# Substitutions in a nanobody directed at sodium channel subunit beta-4

Target, sodium channel subunit beta-4: SNAEVSVGKATDIYAVNGTEILLPCTFSSAFGFEDLHFRWTYNSSDAFKILIEGTVKNEKSDPKVTLKDDDRITLVGSTKEKMNNISIVLRDLEFSDTGKYTCHVKNPKENNLQHHATIFLQVVDRLEE

Starting nanobody: QVQLQESGGGLVQPGGSLRLSCAASGFTLSDWDMYWVRQAPEKGLEWVSTIRWDVGSTYYKDSVKGRFTVSRDNAKNTLYLQMNSLKPEDAAQYYCAKNRNPADDHVFTVNGPFYRGQGTQVTVSS

The predicted pose of the binder on its target:
């Protein structure tokens, strides 16, 4: 697949309550992209949320956010110059933020084929050595 | 007056299939994100599936991905859950749900304010 999504090795992340964490996500674009759609979602046994979504017009532009649910979330990185980074930072972590965070990408140039990758975040009161 | 009515539950053997329906009245179903939730005996409610109002996006809890499909028929104002390859752990009372507040439509929690119907029972036994 030419628009694969990667979180690197960040499939399981532990973070301390009250701090912030980077949730990484990049995508490949061998055929380039126009009007690319991206979305981060959260789920746990008792909740589902669309955290942020937006578009990237083309390879010369950065993302345009069209929906953001939570003021604690910031989209970071750039999609120019094939950097293709749609990572987010989540601030002021709470124990209830524990759950699965999924980065989704849909590239119209690939017949709107969707790609995704998932991070499990566990919020704890202290990191173990 | 918002009303939701679930139906289609029943007794099925492991590996079987059921199709649940959720008839909606008092609102236009295609204007809202809609959810399926379930509750097993002596357990809390859990989220099962989401379908976005824009029709293009569906989401599932991990244990049902590839087995369950949420869909809707806007002309009938009805939401569906096709359940294939049913397992004993899928046995529960199933509810469709809609948030009460439009401002929160993209967020669902089982402890938040939502409308649901009476539910429909799914029983899986060998």
């Amino acid at each position: 697949s030419n628009a694969e999504v990667s979180v690197g090795k960040a499939t399981d992340i532990y973070a301390v309550n009250g701090t912030e964490i980077l949730l990484p996500c990049t995508f490949s674009s061998a055929f380039g992209f126009e009007d690319l759609h991206f979305r981060w979602t959260y789920n746990s046994s008792d909740a589902f949320k669309i955290l942020i979504e937006g578009t990237v017009k083309n390879e010369k532009s950065d993302p345009k956010v069209t929906l953001k649910d939570d003021d604690r979330i910031t989209l970071v990185g750039s999609t120019k110059e094939k950097m293709n980074n749609i990572s987010i930072v989540l601030r002021d972590l709470e124990f209830s933020d524990t759950g699965k965070y999924t980065c989704h990408v849909k590239n119209p140039k690939e017949n709107n084929l969707q790609h995704h990758a998932t991070i499990f975040l566990q919020v704890v009161d202290r990191l173990e050595e | 007056q918002v009303q939701l009515q679930e139906s289609g539950g029943g007794l099925v053997q492991p590996g079987g299939s059921l199709r649940l329906s959720c008839a909606a009245s008092g609102f236009t179903l295609s204007d809202w994100d809609m959810y399926w939730v379930r509750q097993a005996p002596e357990k809390g409610l859990e989220w099962v599936s989401t379908i976005r109002w824009d029709v293009g996006s569906t989401y599932y809890k991990d244990s049902v991905k590839g087995r369950f499909t949420v869909s809707r028929d806007n002309a009938k104002n009805t939401l569906y859950l096709q359940m294939n390859s049913l397992k004993p752990e899928d046995a529960a009372q199933y509810y469709c749900a809609k948030n009460r507040n439009p401002a929160d439509d993209h967020v669902f929690t089982v402890n938040g304010p939502f409308y649901r119907g009476q539910g429909t029972q799914v029983t899986v036994s060998s």

The site lies mainly on the target's β-strands. It includes a stretch from S45 to I50, which runs from a loop into a strand, and a neighboring surface bearing R39, T41 and H104. The starting nanobody lays CDR3 along that stretch, while CDR2 and part of the framework cover the surface beside it. Both chains are numbered sequentially, without an antibody numbering scheme.

All structures and binding outcomes here are computed, not measured. Each mutant is compared with the parent sequence, meaning the best design up to that point.

## T109R

Replacing T109 in CDR3 with arginine sharply decreases predicted affinity. The threonine rests against target A47, whereas the mutant cannot be placed reliably on the target. A long, positive side chain may be unwelcome near target K49, though this is only an inference. T109 stays.

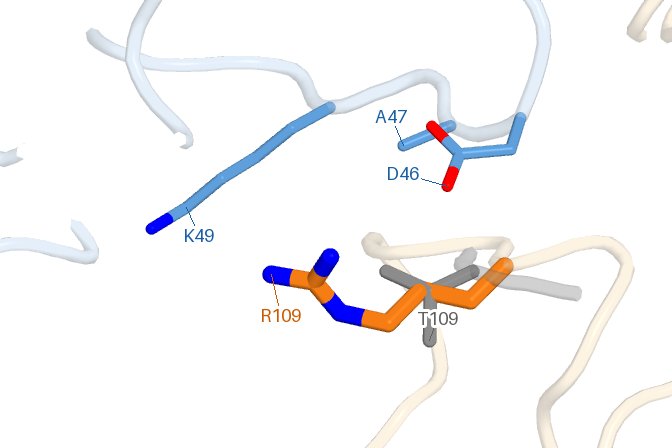
T109R is shown with target D46, A47 and K49, with the old side chain in gray, the new one in orange and target residues in blue. Here and below, any dashes link polar atoms that lie close in one sampled model; the text counts only contacts that most of the models share.

## T50A

The CDR2 mutant T50A is expected to be a weaker binder and is set aside. Binder T50 lies against the ring of target F48. Alanine lacks threonine's hydroxyl and methyl branches and probably fills this space less well, but its binding arrangement is too uncertain to confirm that.

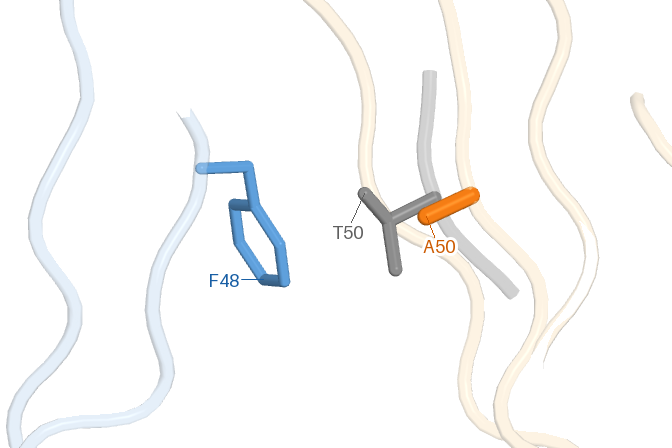
T50A is shown beside target F48.

## T109Y

With tyrosine at CDR3 position 109, the nanobody underperforms by a wide margin in silico. The parent's threonine touches target A47, but the mutant yields no dependable complex. In this sequence, at least, neither large replacement is accommodated, and the parent is retained.

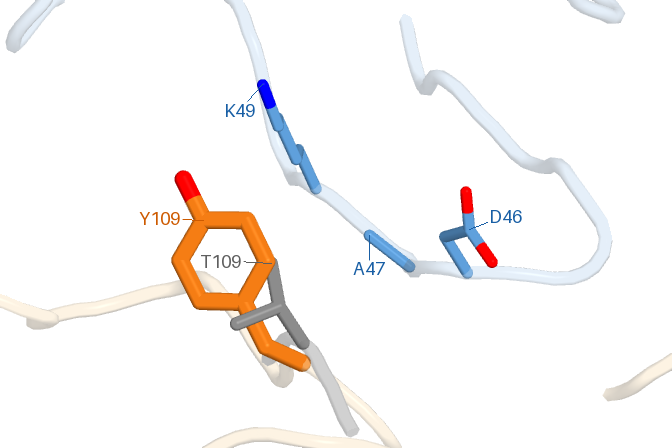
T109Y is shown with target D46, A47 and K49.

## S57T

Predicted affinity is essentially unchanged by S57T in CDR2. Serine forms a hydrogen bond with target R39, while threonine only grazes that residue, and binder H106 loses contact with target L67. These interactions appear dispensable here, but with nothing gained, S57 stays.

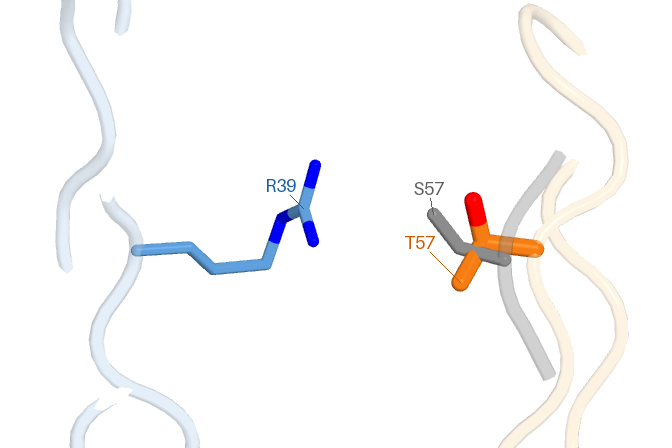
S57T is shown beside target R39.

## V55D

The CDR2 substitution V55D increases predicted affinity. Valine makes no lasting contact with the target, whereas aspartate forms salt bridges with target R39 and K106. Matching this basic patch with a carboxylate plausibly outweighs a new close approach between two acids, binder D54 and target E53. The mutant becomes the parent sequence.

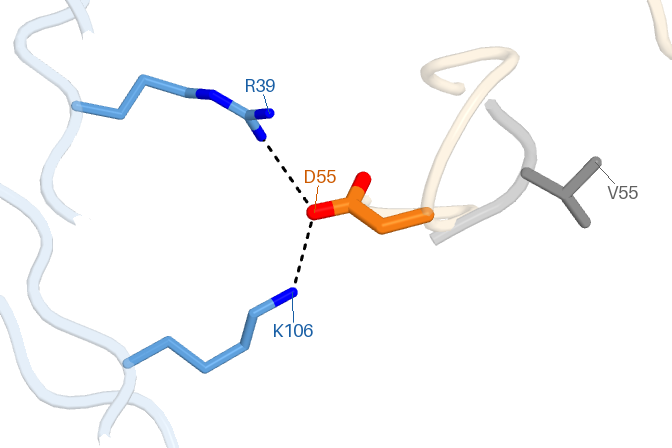
V55D is shown with target R39 and K106.

## V110D

Aspartate in place of V110 in CDR3 is expected to give a much weaker binder. Valine sits against target D46, and their backbones share a hydrogen bond. The mutant has no reliable modelled position, but repulsion between neighboring carboxylates is one possible cause, as is the loss of valine's packing. V110 is kept.

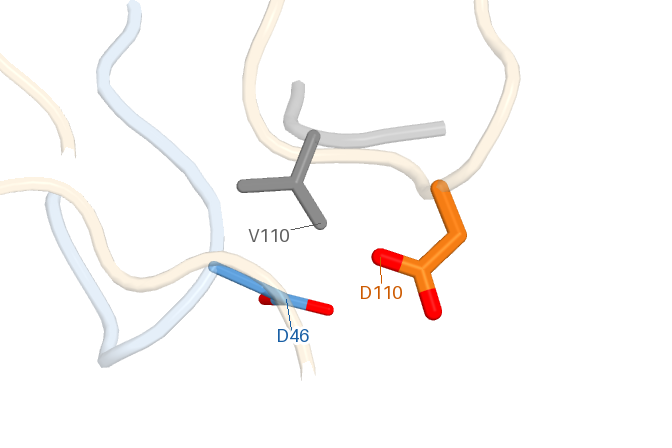
V110D is superimposed on the parent's pose beside target D46.

## F108V

Predicted affinity decreases steeply when F108 in CDR3 becomes valine, so the parent stands. F108 makes a main-chain hydrogen bond with target F48, which valine could also make in principle, yet the mutant finds no well-defined placement. That contact does not explain the loss. The ring may help to shape the loop.

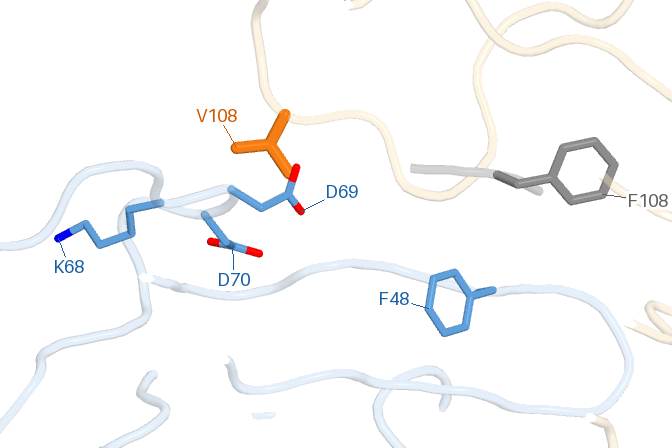
F108V is superimposed on the parent's pose with target F48, K68, D69 and D70.

## R52M

The CDR2 mutant R52M performs about as well as the parent in silico and is not adopted. Arginine touches target I50 and pairs with target E53, but lies near the like charge of target R39. Methionine removes both charge interactions and nestles against target F48 and I50.

Elsewhere, binder S57 gains a hydrogen bond to target R39, and binder Y59 reaches target I50. Binder D54 and D55 lose salt bridges to target R39 and K106, respectively, and binder H106 leaves target L67. The gains and losses seem to cancel.

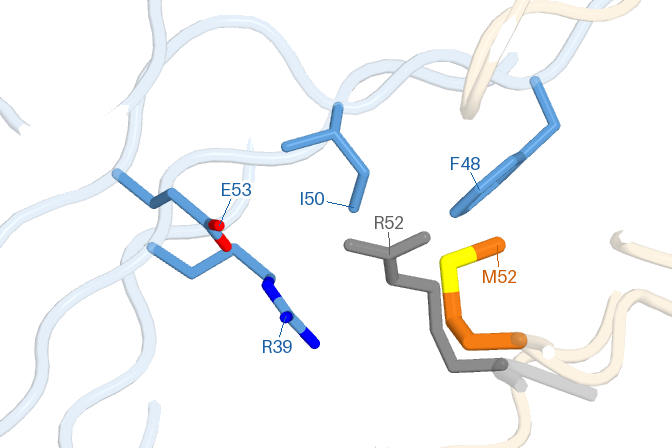
R52M is shown with target R39, F48, I50 and E53.

## Y59S

Changing Y59 in CDR2 to serine greatly decreases predicted affinity. Tyrosine hydrogen-bonds to target R39 and spreads across target T41, F48 and H104. Serine keeps a hydroxyl but has neither the reach nor the broad surface, which probably explains why no trustworthy complex emerges. Y59 remains.

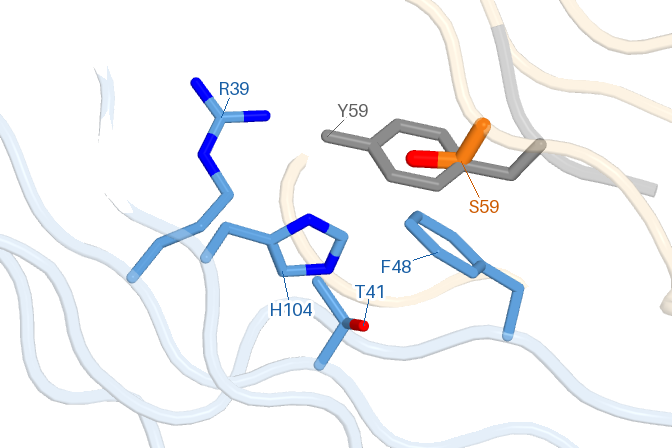
Y59S is shown with target R39, T41, F48 and H104.

## F108H

Histidine at CDR3 position 108 markedly underperforms in silico and is rejected. The mutant's placement is uncertain, so the fate of the backbone bond to target F48 is unknown. Since neither a polar ring nor the smaller valine serves, the position may need both the size and the hydrophobicity of phenylalanine.

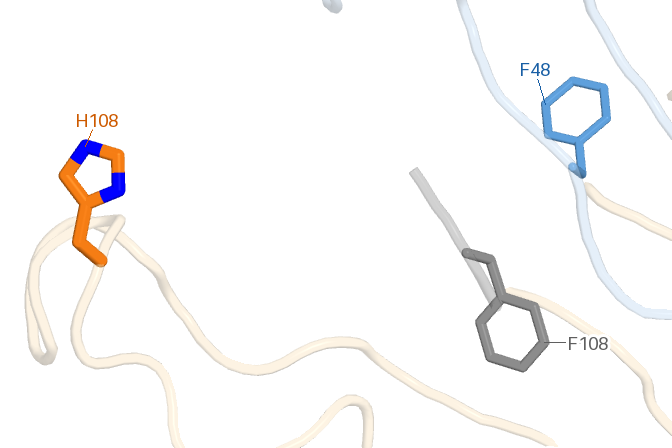
F108H is superimposed on the parent's pose beside target F48.

## R52L

With leucine at CDR2 position 52, the nanobody is expected to be a stronger binder. Leucine preserves the contact with target I50, gives up the salt bridge to target E53 and removes a positive charge near target R39. Binder S57 gains a hydrogen bond to R39. Binder D54 loses both its bridge to R39 and its unfavorable approach to E53, and binder D55 loses its bridge to target K106.

Charge removal alone is an insufficient explanation, because methionine also achieves it without benefit. Leucine's branched, less flexible shape may fit better. R52L joins V55D in the parent sequence.

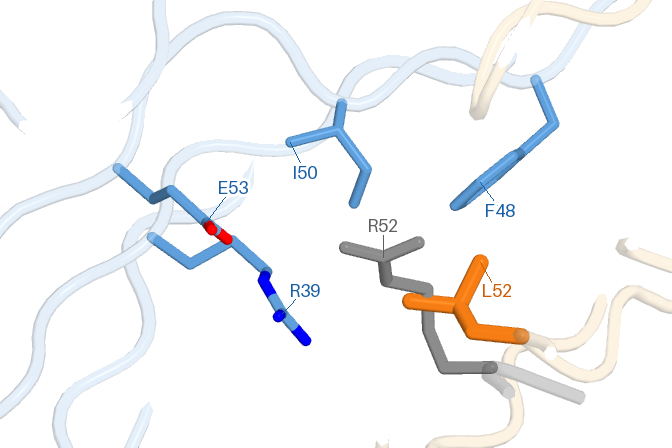
R52L is shown with target R39, F48, I50 and E53.

## T109Y with R52L and V55D

In the current parent, the CDR3 substitution T109Y leaves predicted affinity about level. Tyrosine maintains the contact with target A47 and adds a hydrogen bond to target K49, while binder E46 meets target S45. These additions bring no net advantage, so T109 stays. The same substitution is very costly in the starting sequence, which suggests that the altered CDR2 makes it easier to tolerate.

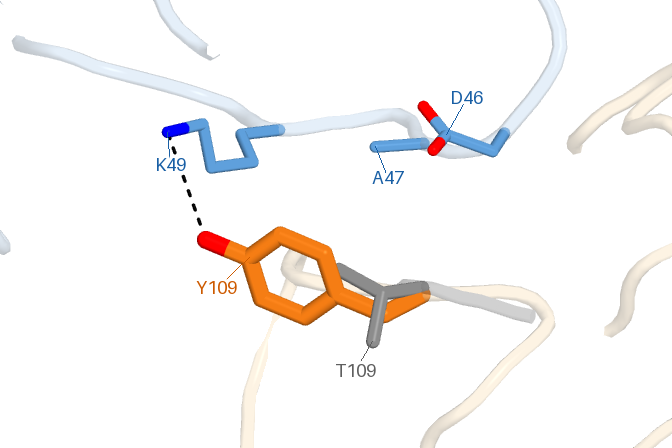
T109Y is shown with target D46, A47 and K49.

## S57W

Tryptophan at CDR2 position 57 causes a large decrease in predicted affinity. Serine's hydrogen bond to target R39 gives way to packing against target R39, H104, K106 and Q114. Wider contact need not be favorable: the bulky ring may crowd these polar groups or screen them from water. The tolerance of small, polar threonine fits this reading. S57 is retained.

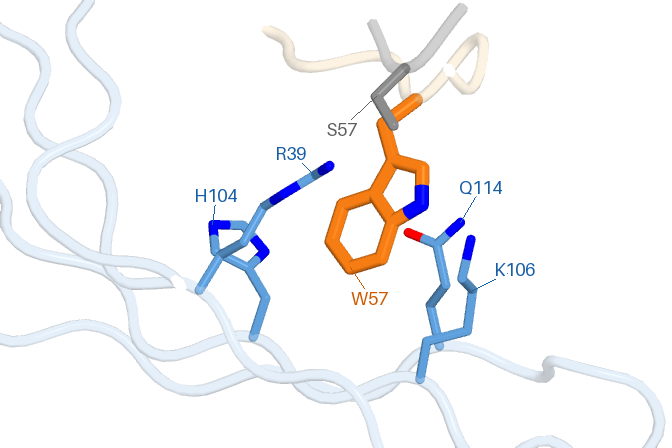
S57W is shown with target R39, H104, K106 and Q114.

## V110Y

The CDR3 mutant V110Y is expected to be a far weaker binder and is discarded. Valine provides packing and a backbone bond at target D46, while tyrosine leaves the complex poorly defined. With both an acid and a large aromatic disfavored, a compact nonpolar side chain seems to suit this position.

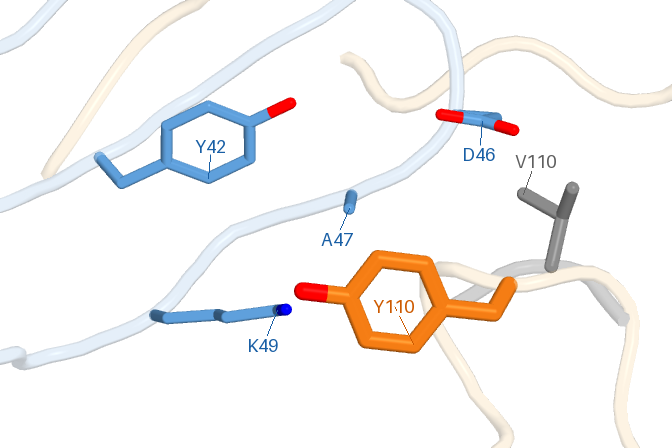
V110Y is superimposed on the parent's pose with target Y42, D46, A47 and K49.

## H106N

Substituting asparagine for H106 in CDR3 decreases predicted affinity. Both residues lie against target I50 and bond to its backbone, and asparagine also touches target L67. These contacts offer no clear reason for the decline, although binder D54 again approaches the like charge of target E53. H106 stays.

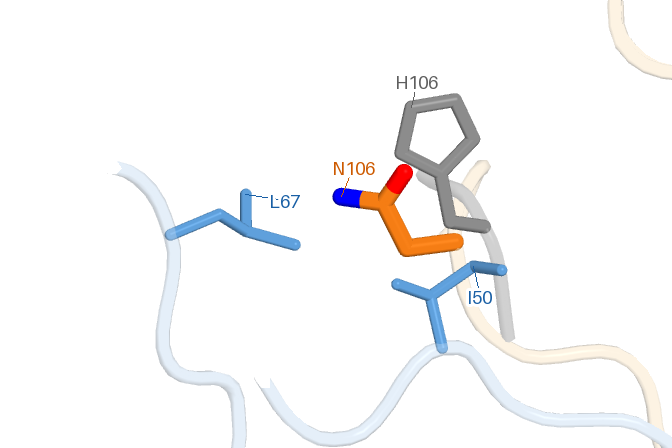
H106N is shown with target I50 and L67.

## T50M

In silico, the CDR2 mutant T50M underperforms severely. Threonine fits against target F48, but methionine gives no credible bound arrangement. Because the smaller alanine is also unfavorable, the position may call for threonine's particular size, branching or hydroxyl. The parent is unchanged.

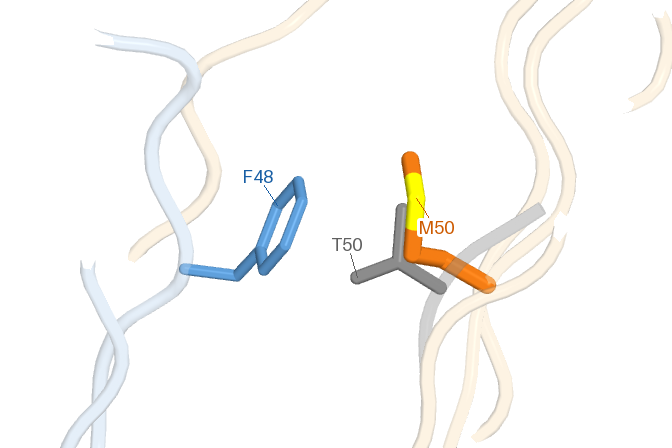
T50M is shown beside target F48.

## D55P

Proline in place of D55 in CDR2 decreases predicted affinity substantially. Aspartate forms a salt bridge with target R39, whereas proline has no persistent partner on the target. Losing the charge probably matters, as the comparison with valine suggests, and proline may also distort the loop. D55 is kept.

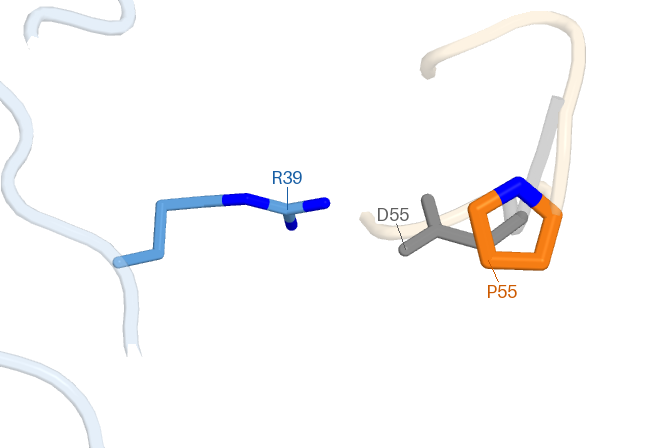
D55P is shown beside target R39.

## D33N

The CDR1 mutant D33N outperforms the parent in silico and is carried forward. Neither residue touches the target consistently, so the effect is presumably indirect. Binder H106 gains contact with target L67, but two like-charge pairs also appear: binder D54 near target E53, and binder K65 near target K100. These mixed changes do not account for the improvement.

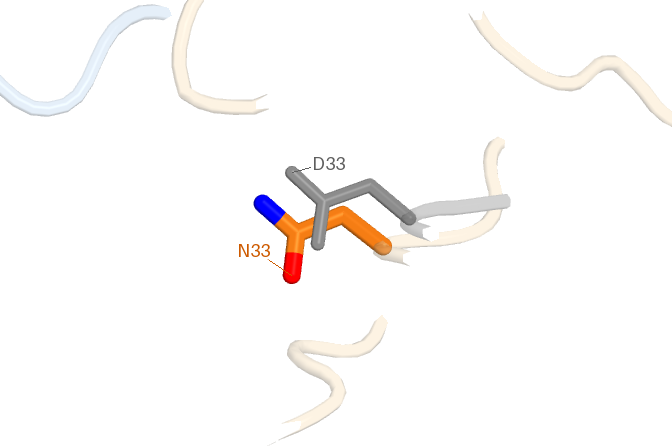
D33N is shown with no target residue near enough to draw.

## The final design: D33N, R52L and V55D

The best design overall carries these three substitutions and is expected to be a much stronger binder than the starting nanobody. Its interface is modelled with confidence.

Final nanobody: QVQLQESGGGLVQPGGSLRLSCAASGFTLSDWNMYWVRQAPEKGLEWVSTILWDDGSTYYKDSVKGRFTVSRDNAKNTLYLQMNSLKPEDAAQYYCAKNRNPADDHVFTVNGPFYRGQGTQVTVSS

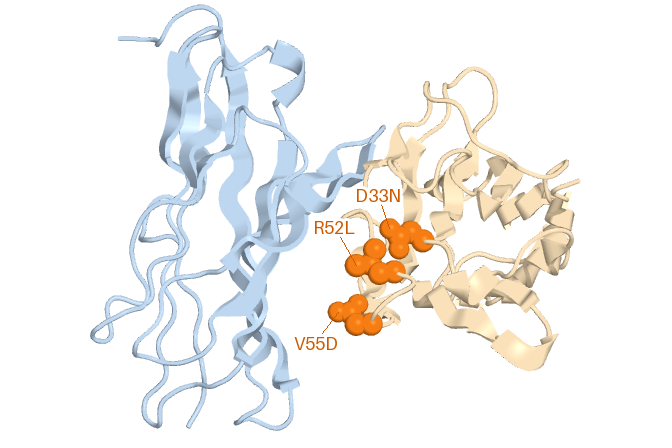
The final complex is shown with the target in pale blue, the binder in pale orange and the side chains changed by D33N, R52L and V55D as orange spheres.

## What the target asks of a binder

The predictions favor a CDR3 whose residues H106, F108 and V110 pair backbone to backbone with target I50, F48 and D46. Side chains still matter along this stretch: histidine is preferred at binder position 106, a hydrophobic ring at 108 and a compact nonpolar group at 110. Binder W47, T50 and Y59 gather around target F48, and binder D62 pairs with target K100, although W47 and D62 are not varied.

Near target R39 and K106, the predictions favor an acid at binder position 55, a small polar residue at 57 and tyrosine at 59. Leucine is preferred at 52, against target I50, and neutral asparagine at 33, outside direct contact.

Changes to avoid are shrinking or lengthening binder T50, placing a bulky ring at 57, removing the ring at 59, introducing proline at 55, using a smaller or more polar residue at 108, and putting an acid or a large aromatic at 110. Large residues at 109 offer no predicted gain, and the cost of tyrosine there depends on the rest of the sequence.